Designing an antibody Fv against ThiS

The target is thiamine biosynthesis protein ThiS from Thermoprotei: MVKVIILPNGDEVSIKFSRPVRLINVLKELGFNPEGVVALRGDELITEDDVVSDDDLLKLIKVRSFG

The starting Fv, numbered sequentially along each chain, is: VH: QVQLVQSGAEVKKPGSSVKVSCKASGGTSSINLYSWVRQAPGQGLEWMGWIDSSKDAFNYAQKFQGRVIITADESSNTAYMELNSLKSEDTAVYYCAKVEDDDDDDDDDISISGYNIWGQGTMVTVSS VL: DIVLTQTPLSLPVSLGDQASISCRSSQSLVDYYGNTYLHWYLQKPGQSPKLLIYKASNRLSGVPDRFSGSGSGTDFTLKISRVEAEDLGVYFCSQSELYTSATFGAGTKLELK

Structure prediction before any mutation:
Amino acid sequence: MVKVIILPNGDEVSIKFSRPVRLINVLKELGFNPEGVVALRGDELITEDDVVSDDDLLKLIKVRSFG
Amino acid sequence: QVQLVQSGAEVKKPGSSVKVSCKASGGTSSINLYSWVRQAPGQGLEWMGWIDSSKDAFNYAQKFQGRVIITADESSNTAYMELNSLKSEDTAVYYCAKVEDDDDDDDDDISISGYNIWGQGTMVTVSS
Amino acid sequence: DIVLTQTPLSLPVSLGDQASISCRSSQSLVDYYGNTYLHWYLQKPGQSPKLLIYKASNRLSGVPDRFSGSGSGTDFTLKISRVEAEDLGVYFCSQSELYTSATFGAGTKLELK
Repeated sequence: MVKVIILPNGDEVSIKFSRPVRLINVLKELGFNPEGVVALRGDELITEDDVVSDDDLLKLIKVRSFG
Repeated sequence: QVQLVQSGAEVKKPGSSVKVSCKASGGTSSINLYSWVRQAPGQGLEWMGWIDSSKDAFNYAQKFQGRVIITADESSNTAYMELNSLKSEDTAVYYCAKVEDDDDDDDDDISISGYNIWGQGTMVTVSS
Repeated sequence: DIVLTQTPLSLPVSLGDQASISCRSSQSLVDYYGNTYLHWYLQKPGQSPKLLIYKASNRLSGVPDRFSGSGSGTDFTLKISRVEAEDLGVYFCSQSELYTSATFGAGTKLELK
């Protein structure tokens, strides 16, 4: 299971992929656009092309608009 | 339009478990995303979690982590919510709910993000 | 965490009155694309909640046009231009996106004087 923490909401989503996928695909499955979030794996920033494996812990920090 | 029919009312003892079912029918859109919300007598609405079995994904409210298990059976279009280690404060009506896409078959965008389909509710009473 | 504060908690009215219910969010509910994820529900006694307004101002199909939602960012209002008997019950504001948690306000009971 990939665990995805969505901030600032505090949600903890668990999602399983049958094989490693790129971050863009994780974002699409959860309804996020890459422009709308900043993604971390552990303490390191990752990009939409980075591969996400089973047991990864991701933090998605939502970019807010006031507009 | 999708309809959600839940299992019947239950009376449980403290420390036991309950499993409420929610069967979906009547829709042509994806019905694999199920959300659970409860309401204690005279109180407001409290979100418990969701499952999307087509994505092998779930999200549980922190309050229920370790006590709730939400599952779905795609072959029967049925979702289940199991709550363990029941306490008297778990006495509530338990609802399943869904977001139903209001679009035609030509567009997969889900423009409604509120729960527009609700089950009838299942009363769970926890008493000694 | 997102907190929704509704006011008033009880709103006594006469039939035909205009009613106005406020909801304030502890955080902006606007996403990257400008979508505002605040919703309004009505729950009549003994019934499941019913969605009335989604994304701040959009009436769900079948909801009378006497209901209107407005607001942006953190401050939101539901108005009923002429209250009818079928409008009585408890109104909840809520925030949610498709794959996030949901948060509900405490509710506003719309009741006869």

All structures and rankings here are computed predictions, not laboratory measurements.

Variant 1. Problem: How does light-chain Y99K compare with the parent, the best design so far? Solution: It ranks far lower. In the parent, this CDR-L3 tyrosine packs against the target's helical L30; with lysine, no reliable complex is predicted. A flexible, charged side chain is probably a poor partner for leucine.

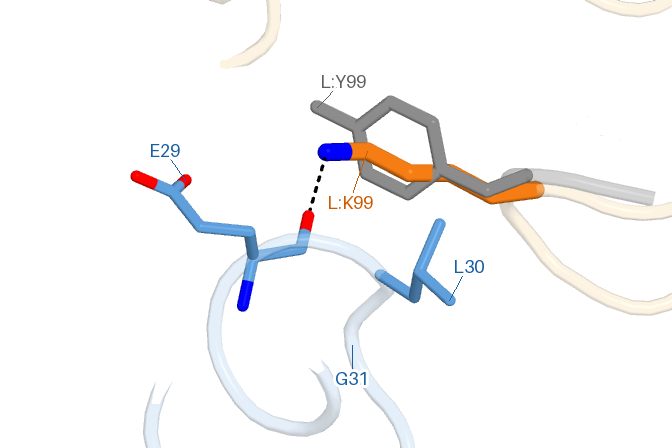
Light-chain Y99K near target E29, L30 and G31, with the old side chain gray, the new one orange and target residues blue. The close-ups each come from a single predicted structure, whose polar contacts are dashed; the text follows the consensus of the predictions, so the two can differ.

Variant 2. Problem: What happens with heavy-chain D56I/N59F and light-chain Y99I? Solution: The ranking falls steeply. In the parent's CDR-H2, D56 packs on target K16 and shares a backbone hydrogen bond with it, while N59 rests on target V13. Three polar side chains become purely hydrophobic and the binding mode turns uncertain, with no single mutation identifiable as the cause.

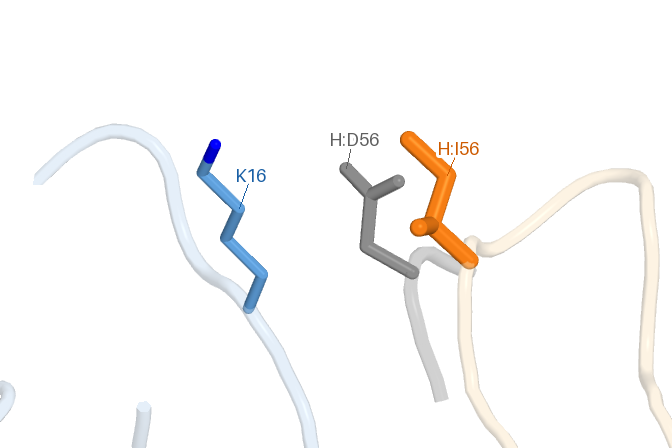
Heavy-chain D56I beside target K16.

Variant 3. Problem: How does heavy-chain D56E/N59Y with light-chain S28T fare? Solution: It ranks much lower. The parent's S28, in CDR-L1, hydrogen-bonds with target loop residues R64 and S65. Threonine keeps the hydroxyl and glutamate keeps the charge, whereas tyrosine adds considerable bulk near target V13. No dependable pose remains to show which change matters.

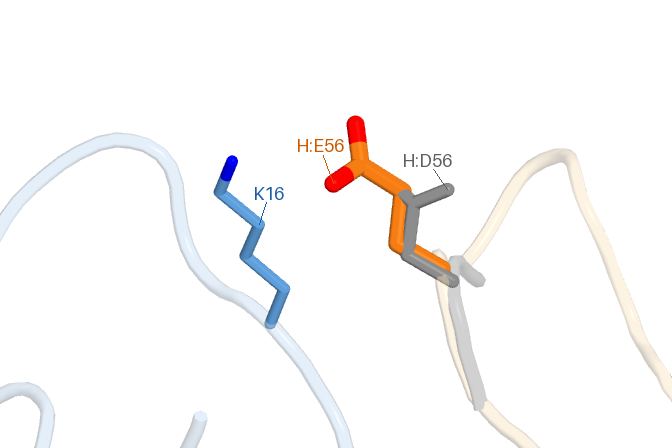
Heavy-chain D56E next to target K16.

Variant 4. Problem: What does heavy-chain D56F do alone? Solution: This variant ranks far below the parent. Phenylalanine keeps the backbone hydrogen bond with target K16 but no longer packs against it. An acid may suit the neighboring lysine better than a bulky ring does, though the contacts alone do not explain so large a drop.

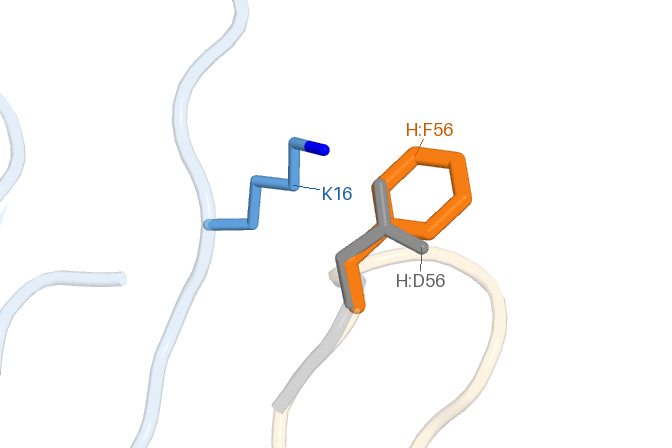
Heavy-chain D56F and target K16.

Variant 5. Problem: Where does heavy-chain D56M with light-chain Y33L/Y99F land? Solution: Far lower, with no convincing complex. In the parent's CDR-L1, Y33 packs against and hydrogen-bonds to target N33; leucine cannot make that side-chain bond. The acid near target K16 and the hydroxyl of light-chain Y99 also go, so these losses cannot be weighed separately.

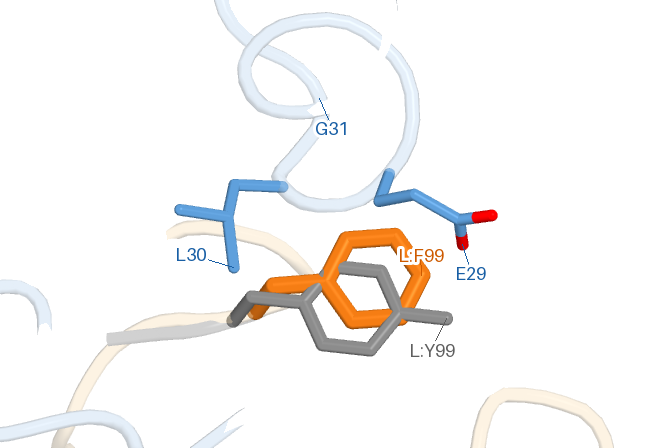
Light-chain Y99F near target E29, L30 and G31.

Variant 6. Problem: What is the effect of light-chain S28N/D31E/Y33A, all in CDR-L1? Solution: The variant ranks lower. Where D31 only grazes target S65, the longer E31 forms salt bridges with target K62 and R64 and a backbone hydrogen bond to S65. Light-chain Y32 also gains a backbone bond with target V63. However, N28 loses serine's hydrogen bonds and A33 loses hold of target N33. The gains apparently do not offset the combined changes.

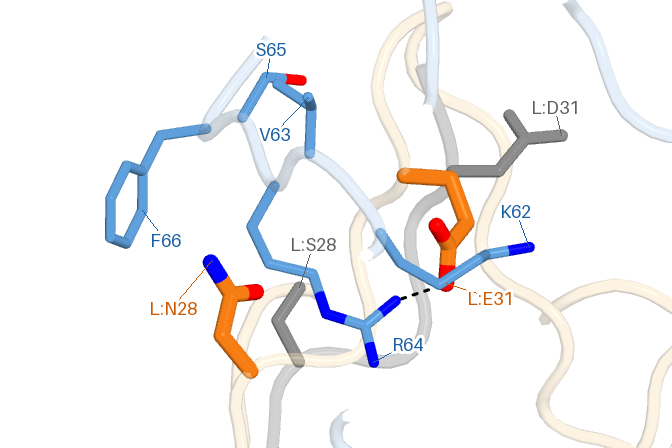
Light-chain S28N/D31E along target K62 to F66.

Variant 7. Problem: How does heavy-chain K55R/D56P with light-chain T100Y compare? Solution: It ranks far lower and cannot be placed reliably. The parent's K55, in CDR-H2, forms a salt bridge with target E29 and hydrogen-bonds to its backbone. Arginine keeps the charge, but proline removes a backbone NH where the loop pairs with target K16. Tyrosine also enlarges a CDR-L3 residue that only brushes target N9 and D11. Any of these could contribute.

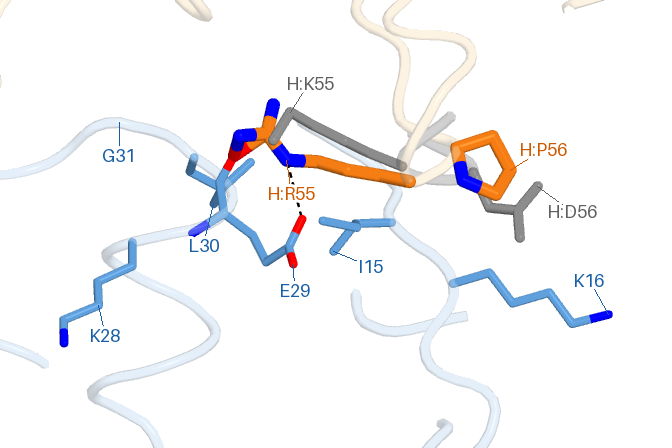
Heavy-chain K55R/D56P near target I15, K16 and E29.

Variant 8. Problem: What follows from light-chain Q27I/Y33F/S101I? Solution: The ranking drops sharply. In the parent, Q27 of CDR-L1 lies against target P8, and S101 of CDR-L3 hydrogen-bonds to target D11 through both backbone and side chain. Isoleucine offers that aspartate no hydroxyl, and F33 offers none to target N33. With the pose uncertain, the cost of each is unknown.

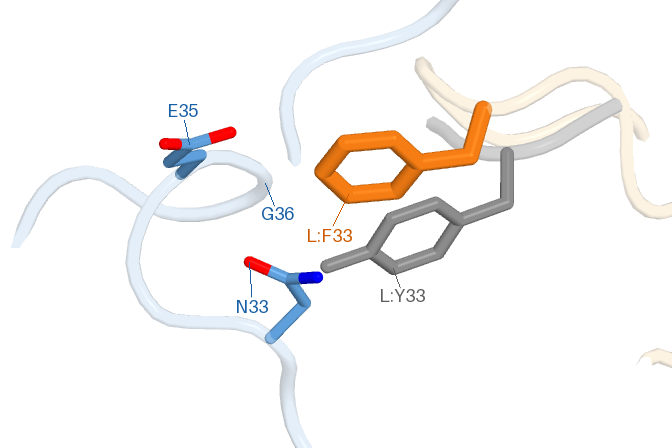
Light-chain Y33F near target N33, E35 and G36.

Variant 9. Problem: How does heavy-chain K55E/D56E with light-chain Y32I perform? Solution: It ranks much lower, without a trustworthy pose. The parent's Y32, in CDR-L1, packs on target helix residues E35 and G36, and isoleucine changes that fit. Reversing the charge at heavy-chain 55 could repel target E29, a plausible cause that this combination does not isolate.

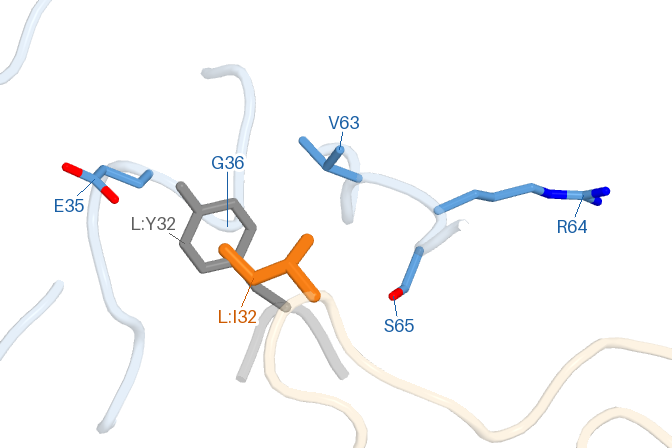
Light-chain Y32I near target E35, G36 and V63 to S65.

Variant 10. Problem: What about heavy-chain D56L with light-chain Y33S/E97L? Solution: The parent stays far ahead. Its E97, in CDR-L3, forms a salt bridge with target K62. The two leucines remove acids near target K16 and K62, while serine removes the ring against target N33. Lost charge complementarity may matter, but no clear pose is available to confirm it.

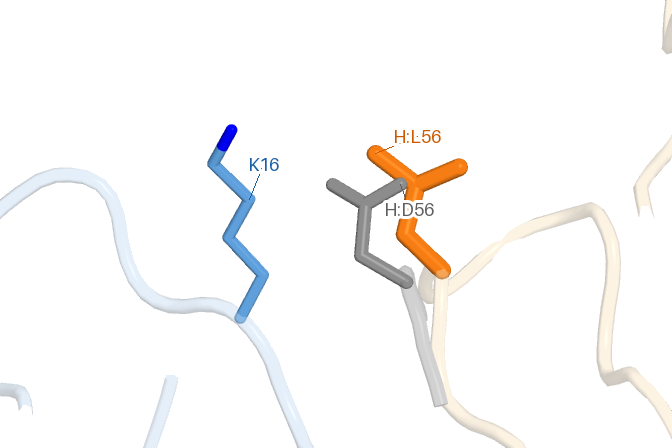
Heavy-chain D56L beside target K16.

Variant 11. Problem: Where does heavy-chain A57T with light-chain Y32S/Y33V rank? Solution: Far lower, with its placement unresolved. The small A57 in CDR-H2 packs against I15 on the target's strand, where branched threonine might be cramped. Both tyrosines facing target N33, E35 and G36 shrink as well, so the cause remains open.

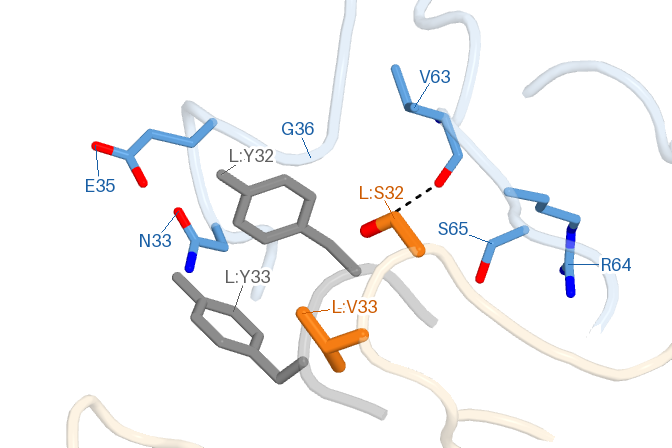
Light-chain Y32S/Y33V near target N33, E35 and G36.

Variant 12. Problem: What does heavy-chain K55H do by itself? Solution: It ranks far lower, and no reliable complex emerges. Histidine is shorter than lysine and mostly neutral, so it probably cannot reproduce the salt bridge and backbone contact with target E29.

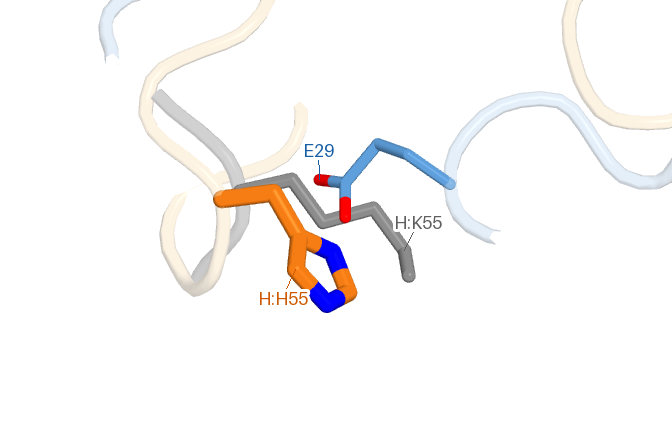
Heavy-chain K55H and target E29.

Variant 13. Problem: How does heavy-chain A57N with light-chain D31S/Y99R fare? Solution: It falls far below the parent. Asparagine brings a polar group to target I15, arginine brings a charge to target L30, and serine removes an acid near target S65. The pose is uncertain, but the result is consistent with variant 1's hint that L30 disfavors a charged partner.

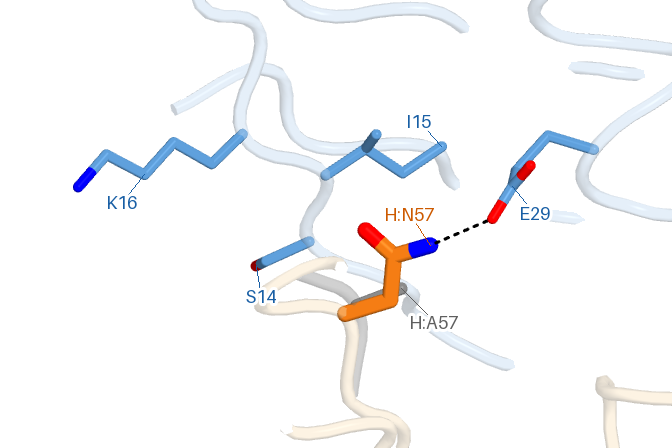
Heavy-chain A57N near target S14, I15, K16 and E29.

Variant 14. Problem: What is the result of heavy-chain K55Q? Solution: The variant ranks much lower, again lacking a dependable pose. Glutamine can donate hydrogen bonds but cannot form a salt bridge with target E29. Together with K55H, this suggests that lysine's positive charge and reach matter here.

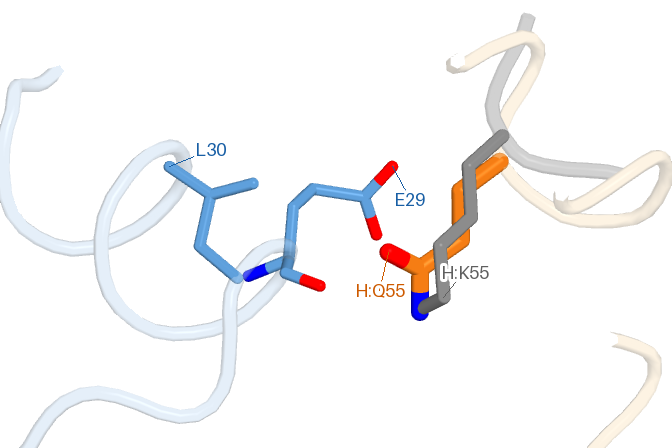
Heavy-chain K55Q near target E29 and L30.

Variant 15. Problem: How does light-chain Q27F compare? Solution: It ranks higher and becomes the parent. Both side chains pack against target P8, so the partner is unchanged. Aromatic rings often stack well on proline, which may explain the gain.

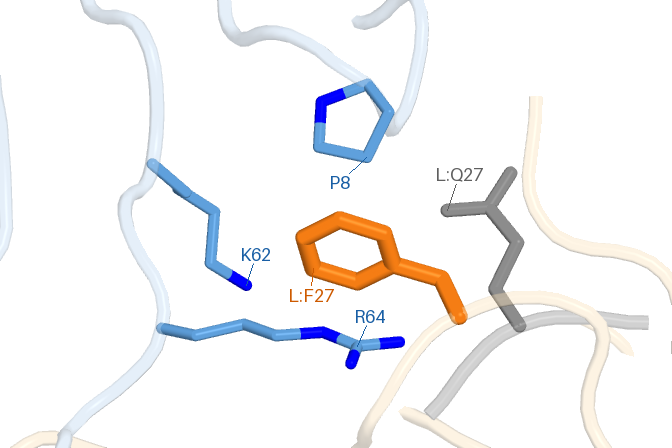
Light-chain Q27F near target P8, K62 and R64.

Variant 16. Problem: What happens when heavy-chain D56E and light-chain Y32Q/Y33S are added to this parent? Solution: The variant ranks higher and is carried forward. E56 keeps the backbone bond with target K16 and restores packing that D56 lacks in this parent. Light-chain Q32 packs on target E35 and G36, whereas Y32 packs on E35 and makes a backbone bond to S65. S33 only skims target N33, giving up tyrosine's packing and hydrogen bond.

Elsewhere, heavy-chain N59 gains a hydrogen bond to target D11, light-chain F27 packs on target K62, and light-chain V30 makes a backbone bond to target S65. The loops may settle better overall, but no single mutation earns the credit. D56E and Y33S both appear in much lower-ranked variants, so their context evidently matters.

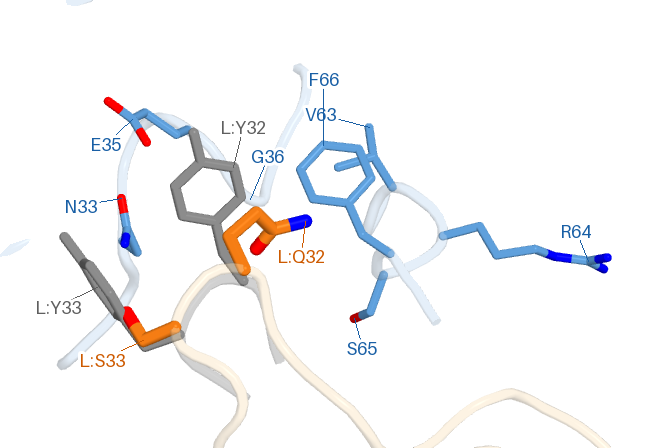
Light-chain Y32Q/Y33S near target N33, E35, G36 and V63 to F66.

The best design carries heavy-chain D56E and light-chain Q27F/Y32Q/Y33S. It ranks far higher than the start and has a confidently predicted interface: VH: QVQLVQSGAEVKKPGSSVKVSCKASGGTSSINLYSWVRQAPGQGLEWMGWIDSSKEAFNYAQKFQGRVIITADESSNTAYMELNSLKSEDTAVYYCAKVEDDDDDDDDDISISGYNIWGQGTMVTVSS VL: DIVLTQTPLSLPVSLGDQASISCRSSFSLVDQSGNTYLHWYLQKPGQSPKLLIYKASNRLSGVPDRFSGSGSGTDFTLKISRVEAEDLGVYFCSQSELYTSATFGAGTKLELK

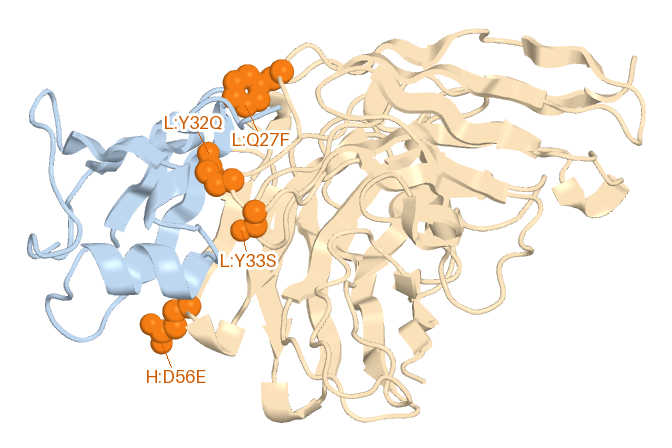
The final complex, with the target pale blue, the binder pale orange and the mutated side chains as orange spheres.

On the heavy chain, the predictions favor lysine at 55 for target E29, and an acid at 56, preferably glutamate in this final combination, beside target K16. Backbone bonds from positions 56 and 58 hold the target's strand at K16 and S14. Heavy-chain W50, A57 and N59 pack on target V13 and I15, though their side chains are not tested individually.

On the light chain, the predictions favor an aromatic ring at 27 against target P8 and tyrosine at 99 against target L30. The best design also keeps an acid at 97 for target K62, a hydroxyl at 101 for target D11, and backbone bonds from 30 and 31 to target S65. The tyrosines at 32 and 33 can give way to smaller polar residues, at least as Q32/S33 alongside the other final mutations.

The clearest things to avoid are neutralizing heavy-chain K55, placing a bulky hydrophobic ring at heavy-chain 56, and putting a positive charge at light-chain 99.